# A minibinder against a Streptomyces cupin

The target was a cupin from Streptomyces.

Target sequence: MQTSDNGARHLEELALFLSVHWDRGPGILWPDQDHPACRANATEVDLAVLGAELSAVLGAVVRVTRGVPDAPGQVRGGPDSARTLVRQVSRGGGWTLGPGTGSVPAEPFHCRLRAGELLYVPPGRAWTAELSAAARYLLIRVESAG

Starting minibinder: MKKIIPVRVFKLDSKKYTYSFRFRASKDKTLGDIVLDLLKIVSNLEPGLYLIEFEADGVTYSLTKKVD

In silico complex, binder last:
């Protein structure tokens, strides 16, 4: 699989976004570039390639999976110790991050994602979403190296 | 009357953030108008890849700009 110039630049913008948000709260990225893993014809190989490429750039284990709704248009996930980028691939919807586990209450975070946008989910935050029918999304999990 | 938008600009492979300022915008500017203004400001910086972070309606948005 060959990464295009746009794909290479997309890795750089993801790395920059993650570096800025790594120990901060949630935020939305409007990416300038795209990657083969985000195309309509993306294969599982394309997803694995994105994970491997981003792993190399970050020096961390990165796993990319397709999101699976709990019911049509309804998503639940986390809380997770990994840092997660939610990539809205098609359609869109409303996303909500809960206060997280344990200590000081954090304000709920609410946003809408349109196709192509990414949401950063800090570790320890659960999420829910109400999405358009047949919406697709990716979970890009960045794990600590042990 | 104007509104104040906190902005931070980060450069790839640099300090955690490179530049911080408060952008003054007329209240009738749309989010898209604000983005265009911020892109113009950043386009005058040294070559590099920048993340432009701003806060609007309680939400933190980021976008990138490659300066050649």
């Amino acid at each position: 699989m060959q990464t295009s110039d746009n794909g290479a630049r997309h890795l750089e913008e993801l790395a920059l976004f993650l570096s800025v948000h790594w120990d901060r709260g949630p935020g939305i990225l409007w990416p300038d570039q795209d990657h083969p893993a985000c195309r309509a014809n993306a294969t599982e190989v394309d997803l694995a390639v994105l994970g491997a490429e981003l792993s190399a750039v970050l020096g961390a284990v990165v796993r990319v999976t397709r999101g699976v709704p709990d019911a049509p248009g309804q998503v639940r996930g986390g809380p997770d110790s990994a840092r997660t980028l939610v990539r809205q691939v098609s359609r869109g919807g409303g996303w909500t991050l809960g206060p997280g586990t344990g200590s000081v209450p954090a304000e709920p975070f609410h946003c809408r994602l349109r196709a192509g946008e990414l949401l950063y989910v800090p570790p320890g935050r659960a999420w829910t979403a109400e999405l358009s029918a047949a919406a697709r999304y990716l979970l890009i999990r960045v794990e600590s190296a042990g | 009357m104007k509104k104040i938008i906190p902005v931070r600009v980060f450069k790839l492979d640099s300090k955690k953030y490179t530049y911080s300022f408060r952008f003054r915008a007329s209240k009738d500017k749309t989010l898209g108008d604000i983005v265009l203004d911020l892109l113009k400001i950043v386009s005058n910086l040294e070559p590099g890849l920048y993340l432009i972070e701003f806060e609007a309606d309680g939400v933190t948005y980021s976008l990138t700009k490659k300066v050649d």

All structures and binding effects here were predicted rather than measured, so experiments might show something different.

## The fourth strand and its neighbours

The first mutant put isoleucine in place of both Tyr61 and Ser62, on the binder's fourth strand, and was predicted to be strongly deleterious. In the starting baseline, Tyr61 lay against the target's Ile28 and Trp30, while Ser62 formed backbone hydrogen bonds to them and touched the target's Phe17 and Leu29. The mutant could not be placed reliably, so its contacts were unknown.

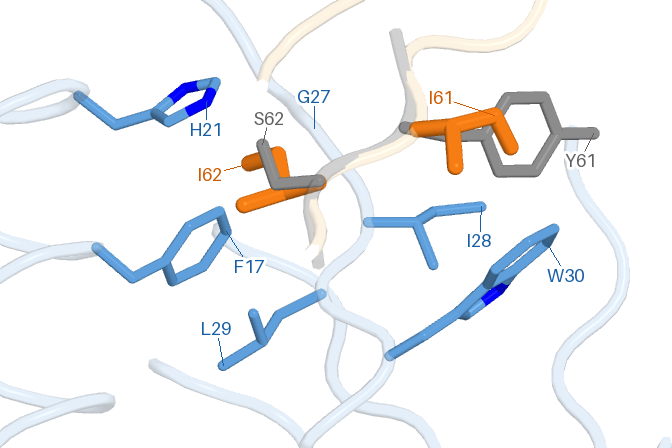
Isoleucine in place of Tyr61 and Ser62, laid onto the baseline pose, with old side chains gray, new ones orange and target residues, including Phe17, Ile28 and Trp30, blue. Only one of the repeated predictions is pictured each time, with dashes for its possible hydrogen bonds; only those that persist from model to model count as bonds in the text.

Asparagine in place of Arg8, histidine in place of Glu53 and tyrosine in place of Val59 were together disfavored by the calculation. Arg8, on the first strand, had been near the target's Arg24. Glu53, on the third, had formed a salt bridge with that arginine and a hydrogen bond to the target's His21, while Val59 had rested on the target's Ile28 and Phe109. No dependable pose emerged to show which change mattered.

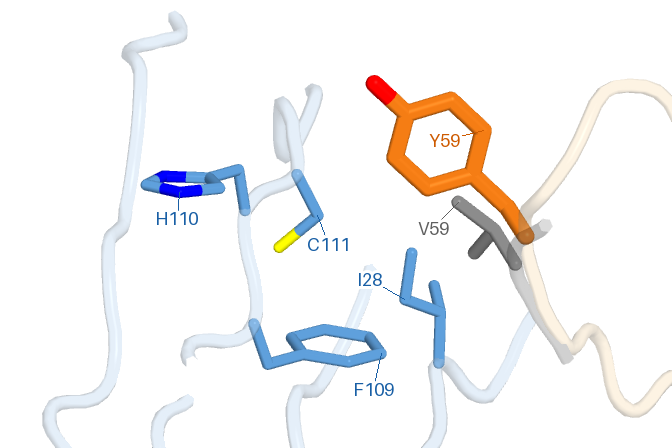
Tyrosine in place of Val59, with the target's Ile28, Phe109 and Cys111.

With alanine in place of Phe10, isoleucine in place of Leu31 and arginine in place of Thr60, the modelled interface deteriorated sharply. Phe10 had covered the target's Val20, Leu31 had reached from the binder's helix to the target's Trp30, and Thr60 had paired with the backbone of the target's Ile28. Losing the aromatic ring may have cost hydrophobic contact, but the new pose was uncertain.

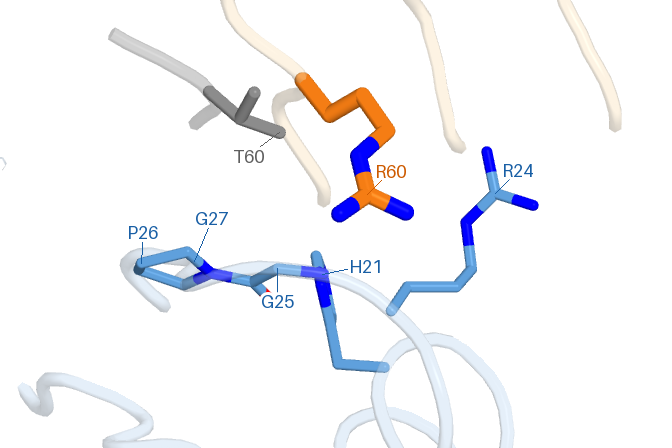
Arginine in place of Thr60, with the target's His21, Arg24 and Pro26.

Valine in place of Lys16, serine in place of Tyr61 and isoleucine in place of Ser62 were predicted to be highly damaging. Lys16, in a binder loop, had no lasting target contact, so the strand changes facing the target's Ile28 and Trp30 seemed likelier causes. Again, no trustworthy placement was found.

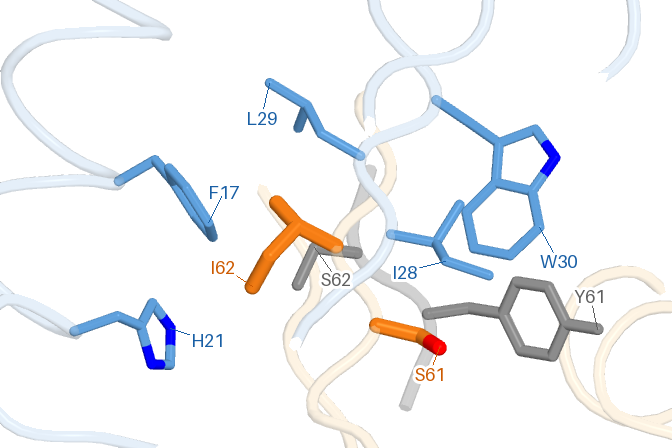
Serine in place of Tyr61 and isoleucine in place of Ser62, with the target's Phe17, Ile28 and Trp30.

## The sheet and the target's helical face

Serine in place of Arg8, tyrosine in place of Leu49 and valine in place of Leu51 were predicted to destabilize the complex. From the third strand, Leu49 had met the target's Glu12 and Leu16, and Leu51 its Leu16, Phe17 and Val20. A bulkier ring and a shorter branch may have fitted this largely hydrophobic surface less well, although the pose was unresolved.

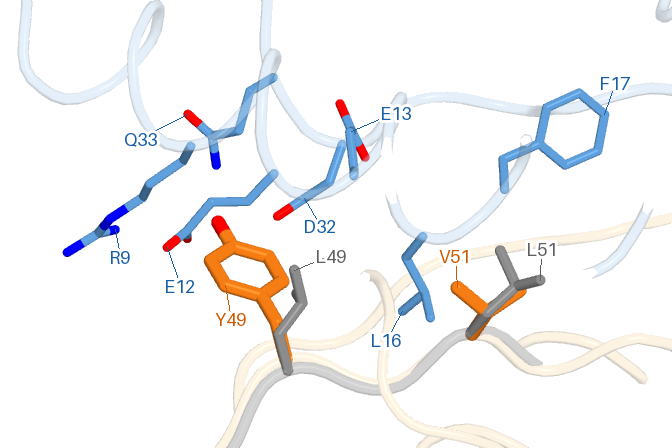
Tyrosine in place of Leu49 and valine in place of Leu51, laid onto the baseline pose, with the target's Glu12, Leu16 and Phe17.

Tyrosine in place of Phe54, leucine in place of Tyr61 and aspartate in place of Ser62 were strongly disfavored by the calculation. Both original aromatics had touched the target's Trp30, and the mutant had no reliable pose. Every mutant replacing Ser62 had fared badly, suggesting that the space beside the target's Phe17 suited a small, uncharged residue, but each had also altered Tyr61.

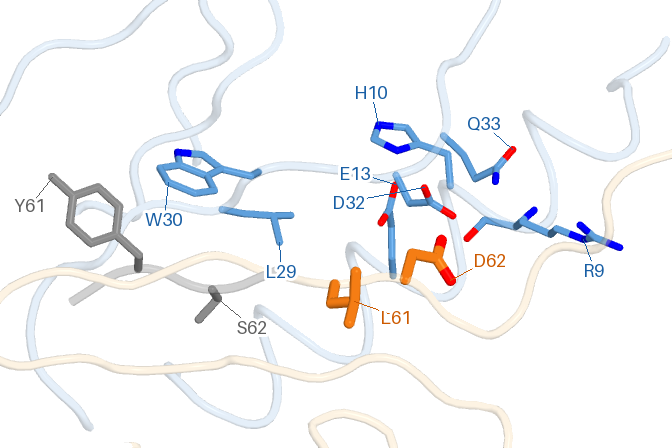
Leucine in place of Tyr61 and aspartate in place of Ser62, laid onto the baseline pose, with the target's Glu13, Leu29 and Trp30.

Glutamate in place of the binder's Gly32, with arginine in place of both Tyr61 and Lys66, was predicted to be strongly beneficial, and this mutant became the baseline. Like the lysine before it, Arg66 sat near the target's positive Arg9, but it now packed against that residue and formed a salt bridge with the target's Glu12. Arg61 only grazed the target's Ile28, and the new glutamate on the helix made no steady contact.

Elsewhere, the target's Trp30 exchanged the binder's Phe54 for Leu63, the binder's Leu49 reached the target's Glu13, and the binder's Thr64 hydrogen-bonded to the backbone of the target's Asp32. The broad guanidinium group of Arg66, suited to both stacking and ion pairing, plausibly helped, though no change was tested alone.

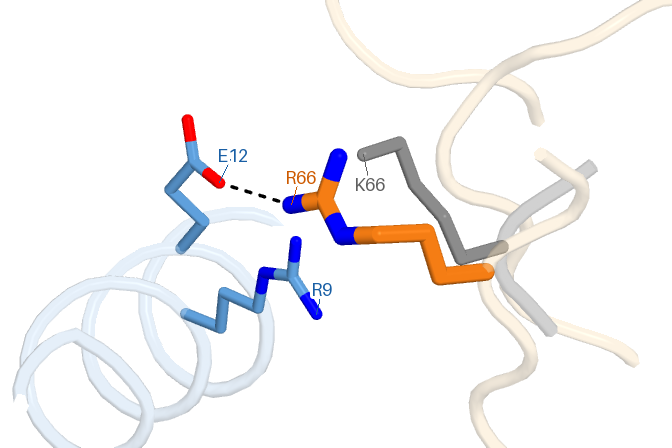
Arginine in place of Lys66, with the target's Arg9 and Glu12.

## The strand pairing around the target's Trp30

Arginine in place of Phe10, glutamate in place of Thr60 and serine in place of Thr64 were predicted to be deleterious. Several contacts nevertheless looked useful: Glu60 formed a salt bridge with the target's Arg24, and Ser64 gained a backbone hydrogen bond to the target's Trp30. Arg10 still touched the target's Val20 but brought positive charge near Arg24. Trading a hydrophobic ring for that charge may have outweighed the gains.

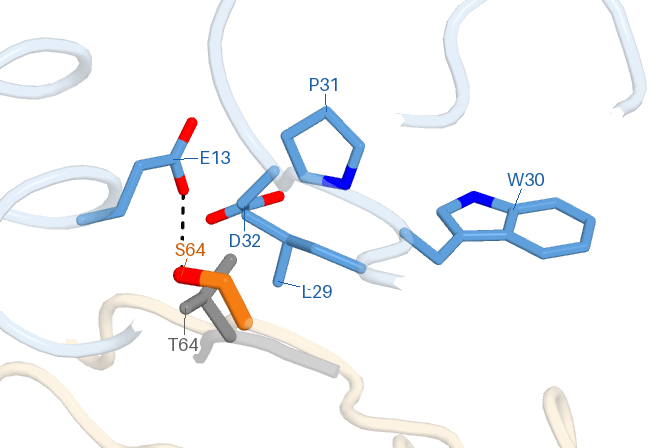
Serine in place of Thr64, with the target's Glu13, Trp30 and Pro31.

With arginine in place of Glu53 and alanine in place of Thr64, the modelled interface improved, and both changes entered the baseline. Ala64 gave up threonine's hydrogen bond to the target's Asp32, but kept contact with its Glu13, reached its Pro31 and paired with the backbone of its Trp30. The binder's Arg66 gained a backbone hydrogen bond to Asp32, and its Ser62 bonded to the target's His21.

Arg53 leaned on the target's Val20, although it turned the salt bridge with the target's Arg24 into a meeting of like charges. Perhaps the small alanine let the strands pair further and offset that cost, but the two effects were not separated.

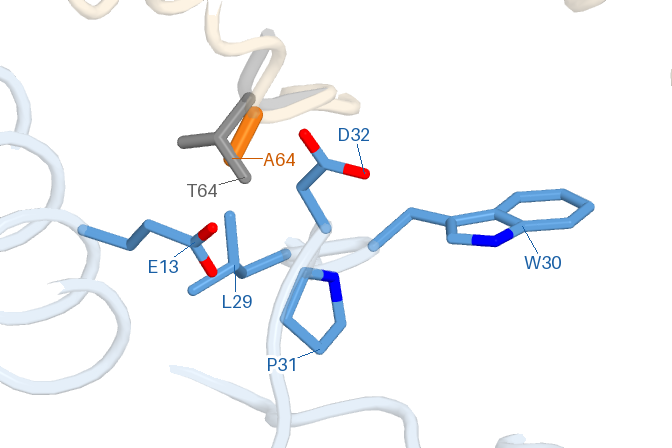
Alanine in place of Thr64, with the target's Glu13, Trp30 and Pro31.

Glutamate in place of the binder's Leu12 and isoleucine in place of Ala64 were disfavored by the calculation. The loop leucine had lain against the target's Glu12 and Leu16, whereas glutamate merely set negative charge near Glu12. Ile64 reached the target's Leu29 and Asp32 but lost the backbone bond to its Trp30, and the recently gained hydrogen bonds of the binder's Ser62 and Arg66 disappeared. Both repulsion and crowding could have contributed.

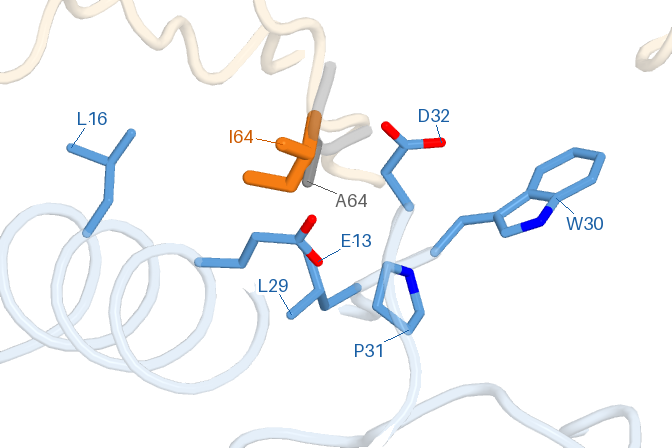
Isoleucine in place of Ala64, with the target's Glu13, Leu29, Trp30 and Asp32.

## The strand pairing around the target's Ile28

Isoleucine in place of Val59 and valine in place of Thr60 were predicted to be roughly neutral, leaving the baseline unchanged. Ile59 kept the target's Ile28 and Phe109 as neighbours and added its Cys111. Val60 preserved the backbone bond to Ile28, but the target's His21 lost both its packing with position 60 and its hydrogen bond to the binder's Ser62.

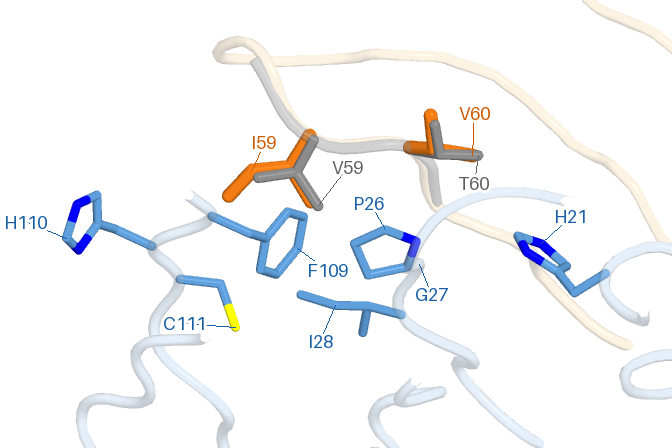
Isoleucine in place of Val59 and valine in place of Thr60, with the target's His21, Ile28, Phe109 and Cys111.

Glutamate in place of the binder's Asp33, again with valine in place of Thr60, was predicted to be tolerated without benefit and was not kept. Neither acidic residue on the helix made steady contact. Val60 once more held the target's Ile28 and let go of its His21, suggesting that threonine's hydroxyl was dispensable here.

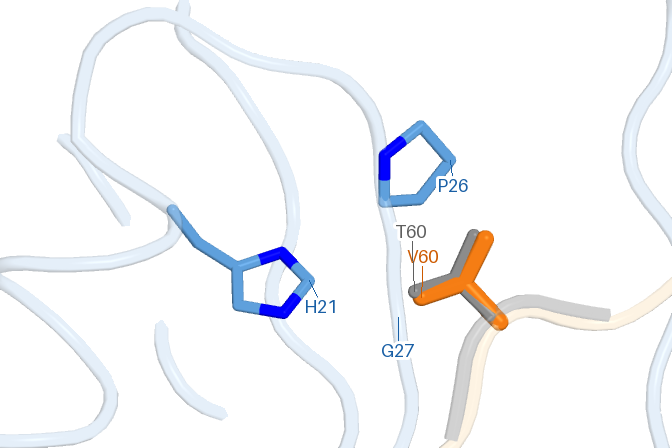
Valine in place of Thr60, with the target's His21, Pro26 and Gly27.

Glycine in place of the binder's Asp13, valine in place of Thr60 and proline in place of Leu63 were predicted to destabilize the complex. Loop position 13 had no steady contact either way. Pro63 only brushed the target's Trp30, where leucine had packed, and the binder's Ala64 lost the target's Pro31. Since Val60 had been tolerated, suspicion fell on proline, which suits strands poorly, though glycine might also have loosened the loop.

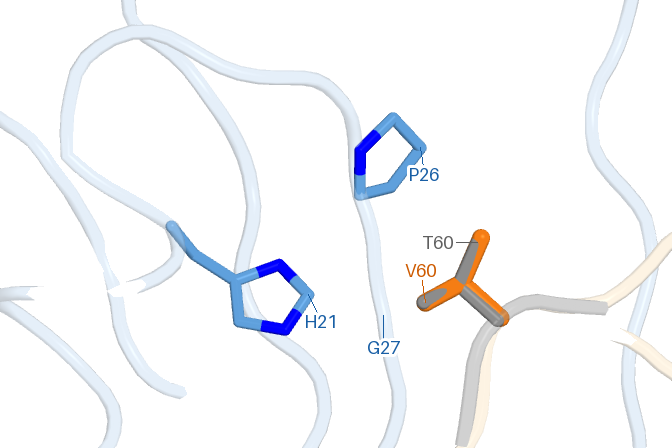
Valine in place of Thr60, shown with target residues His21, Pro26 and Gly27.

## From the target's Asp32 to its helical face

Glutamate in place of the binder's Asp28 and isoleucine in place of Ala64 were predicted to be severely damaging. The loop residue had no steady target contact before or after. Ile64 again lost the backbone bond to the target's Trp30, and the binder's Ser62 and Arg66 lost their bonds to the target's His21 and Asp32. The repeat strengthened the inference that bulk here disrupted strand pairing, although the contacts did not explain the larger penalty.

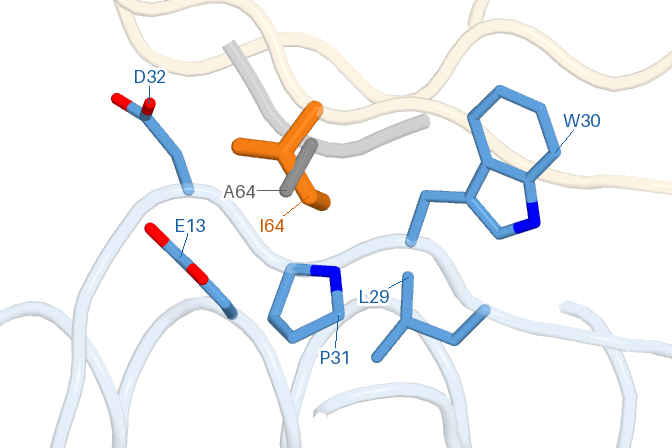
Isoleucine in place of Ala64, with the target's Leu29, Trp30, Pro31 and Asp32.

With phenylalanine in place of the binder's Leu31, tyrosine in place of Arg61 and valine in place of Lys65, the modelled interface deteriorated. Phe31 gained contact with the target's Trp30 and Tyr61 settled onto its Ile28, while position 65 still only skimmed its Asp32. The binder's Arg66 lost its backbone bond to Asp32, but otherwise the contacts offered little explanation.

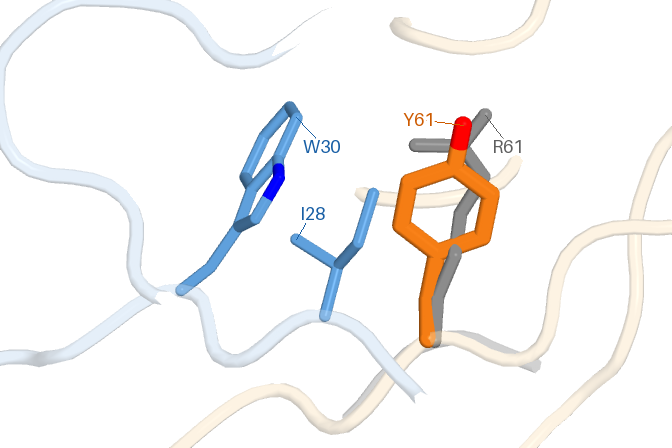
Tyrosine in place of Arg61, with the target's Ile28 and Trp30.

Tyrosine in place of Val59, methionine in place of Ala64 and histidine in place of Lys65 were heavily disfavored by the calculation. Val59 had fitted against the target's Ile28 and Phe109, and Ala64 against its Glu13 and Pro31. Larger residues might have crowded either site, but no reliable pose could confirm this.

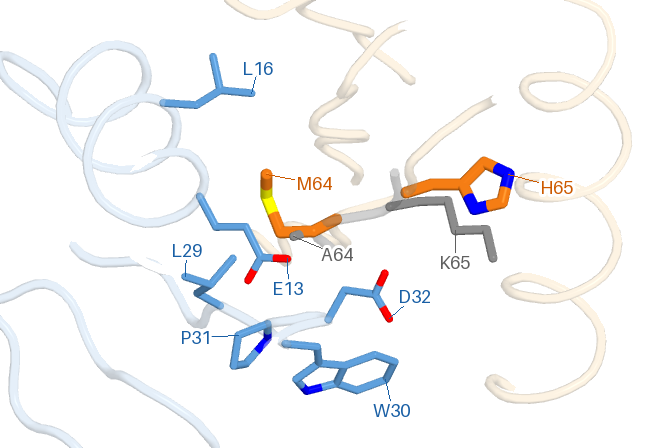
Methionine in place of Ala64 and histidine in place of Lys65, with the target's Glu13, Trp30 and Asp32.

Histidine in place of the binder's Leu12 and tryptophan in place of Leu51 were predicted to destabilize the complex greatly. Both leucines had touched the target's Leu16, and Leu51 also its Phe17 and Val20. The mutant's placement was uncertain, but rigid rings may have followed this helical surface less well than leucines.

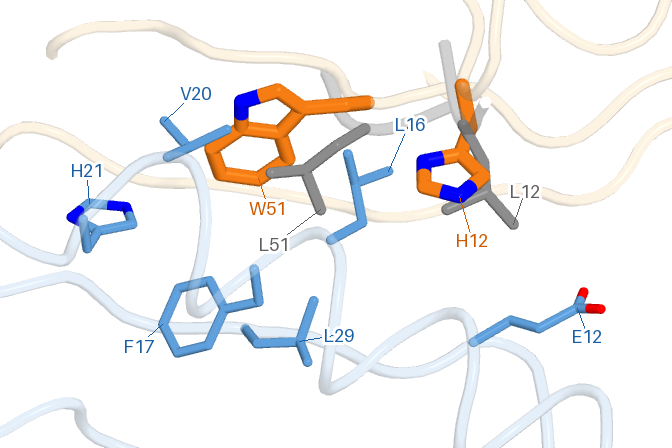
Histidine in place of Leu12 and tryptophan in place of Leu51, with the target's Leu16, Phe17 and Val20.

## The whole interface

The best design carried glutamate in place of Gly32, alanine in place of Thr64, and arginine in place of Glu53, Tyr61 and Lys66. The calculation strongly favored it over the start and placed it confidently on the target.

Final minibinder: MKKIIPVRVFKLDSKKYTYSFRFRASKDKTLEDIVLDLLKIVSNLEPGLYLIRFEADGVTRSLAKRVD

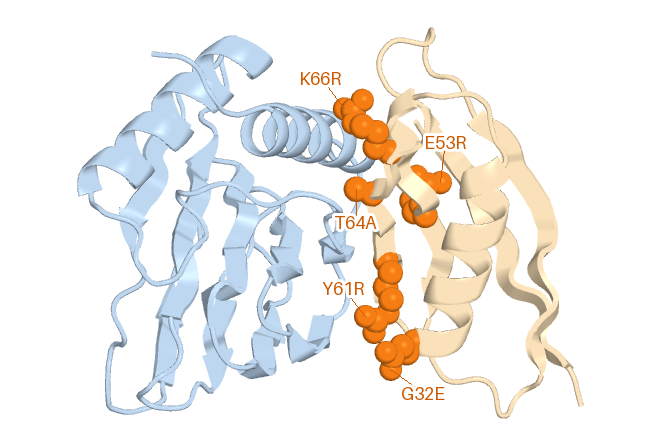
The final complex, with the target pale blue, the binder pale orange and side chains that differ from the start as orange spheres.

The predictions favored a binder whose fourth strand paired with the backbone of the target's Ile28 and Trp30 through positions 60, 62 and 64. Position 60 accepted threonine or valine, while the best design had small residues, serine and alanine, at 62 and 64. Hydrophobic side chains at binder positions 10, 12, 49 and 51 covered the target's Leu16, Phe17 and Val20. Others at 35 and 63 met its Trp30, and valine or isoleucine at 59 met its Ile28 and Phe109. Arginine at 66 complemented the target's Glu12.

The predictions disfavored mutants with bulk at 64, isoleucine or aspartate at 62, proline at 63, or reshaped or charged residues over the target's hydrophobic helical face. Because changes always came in combination, each of these preferences remained an inference.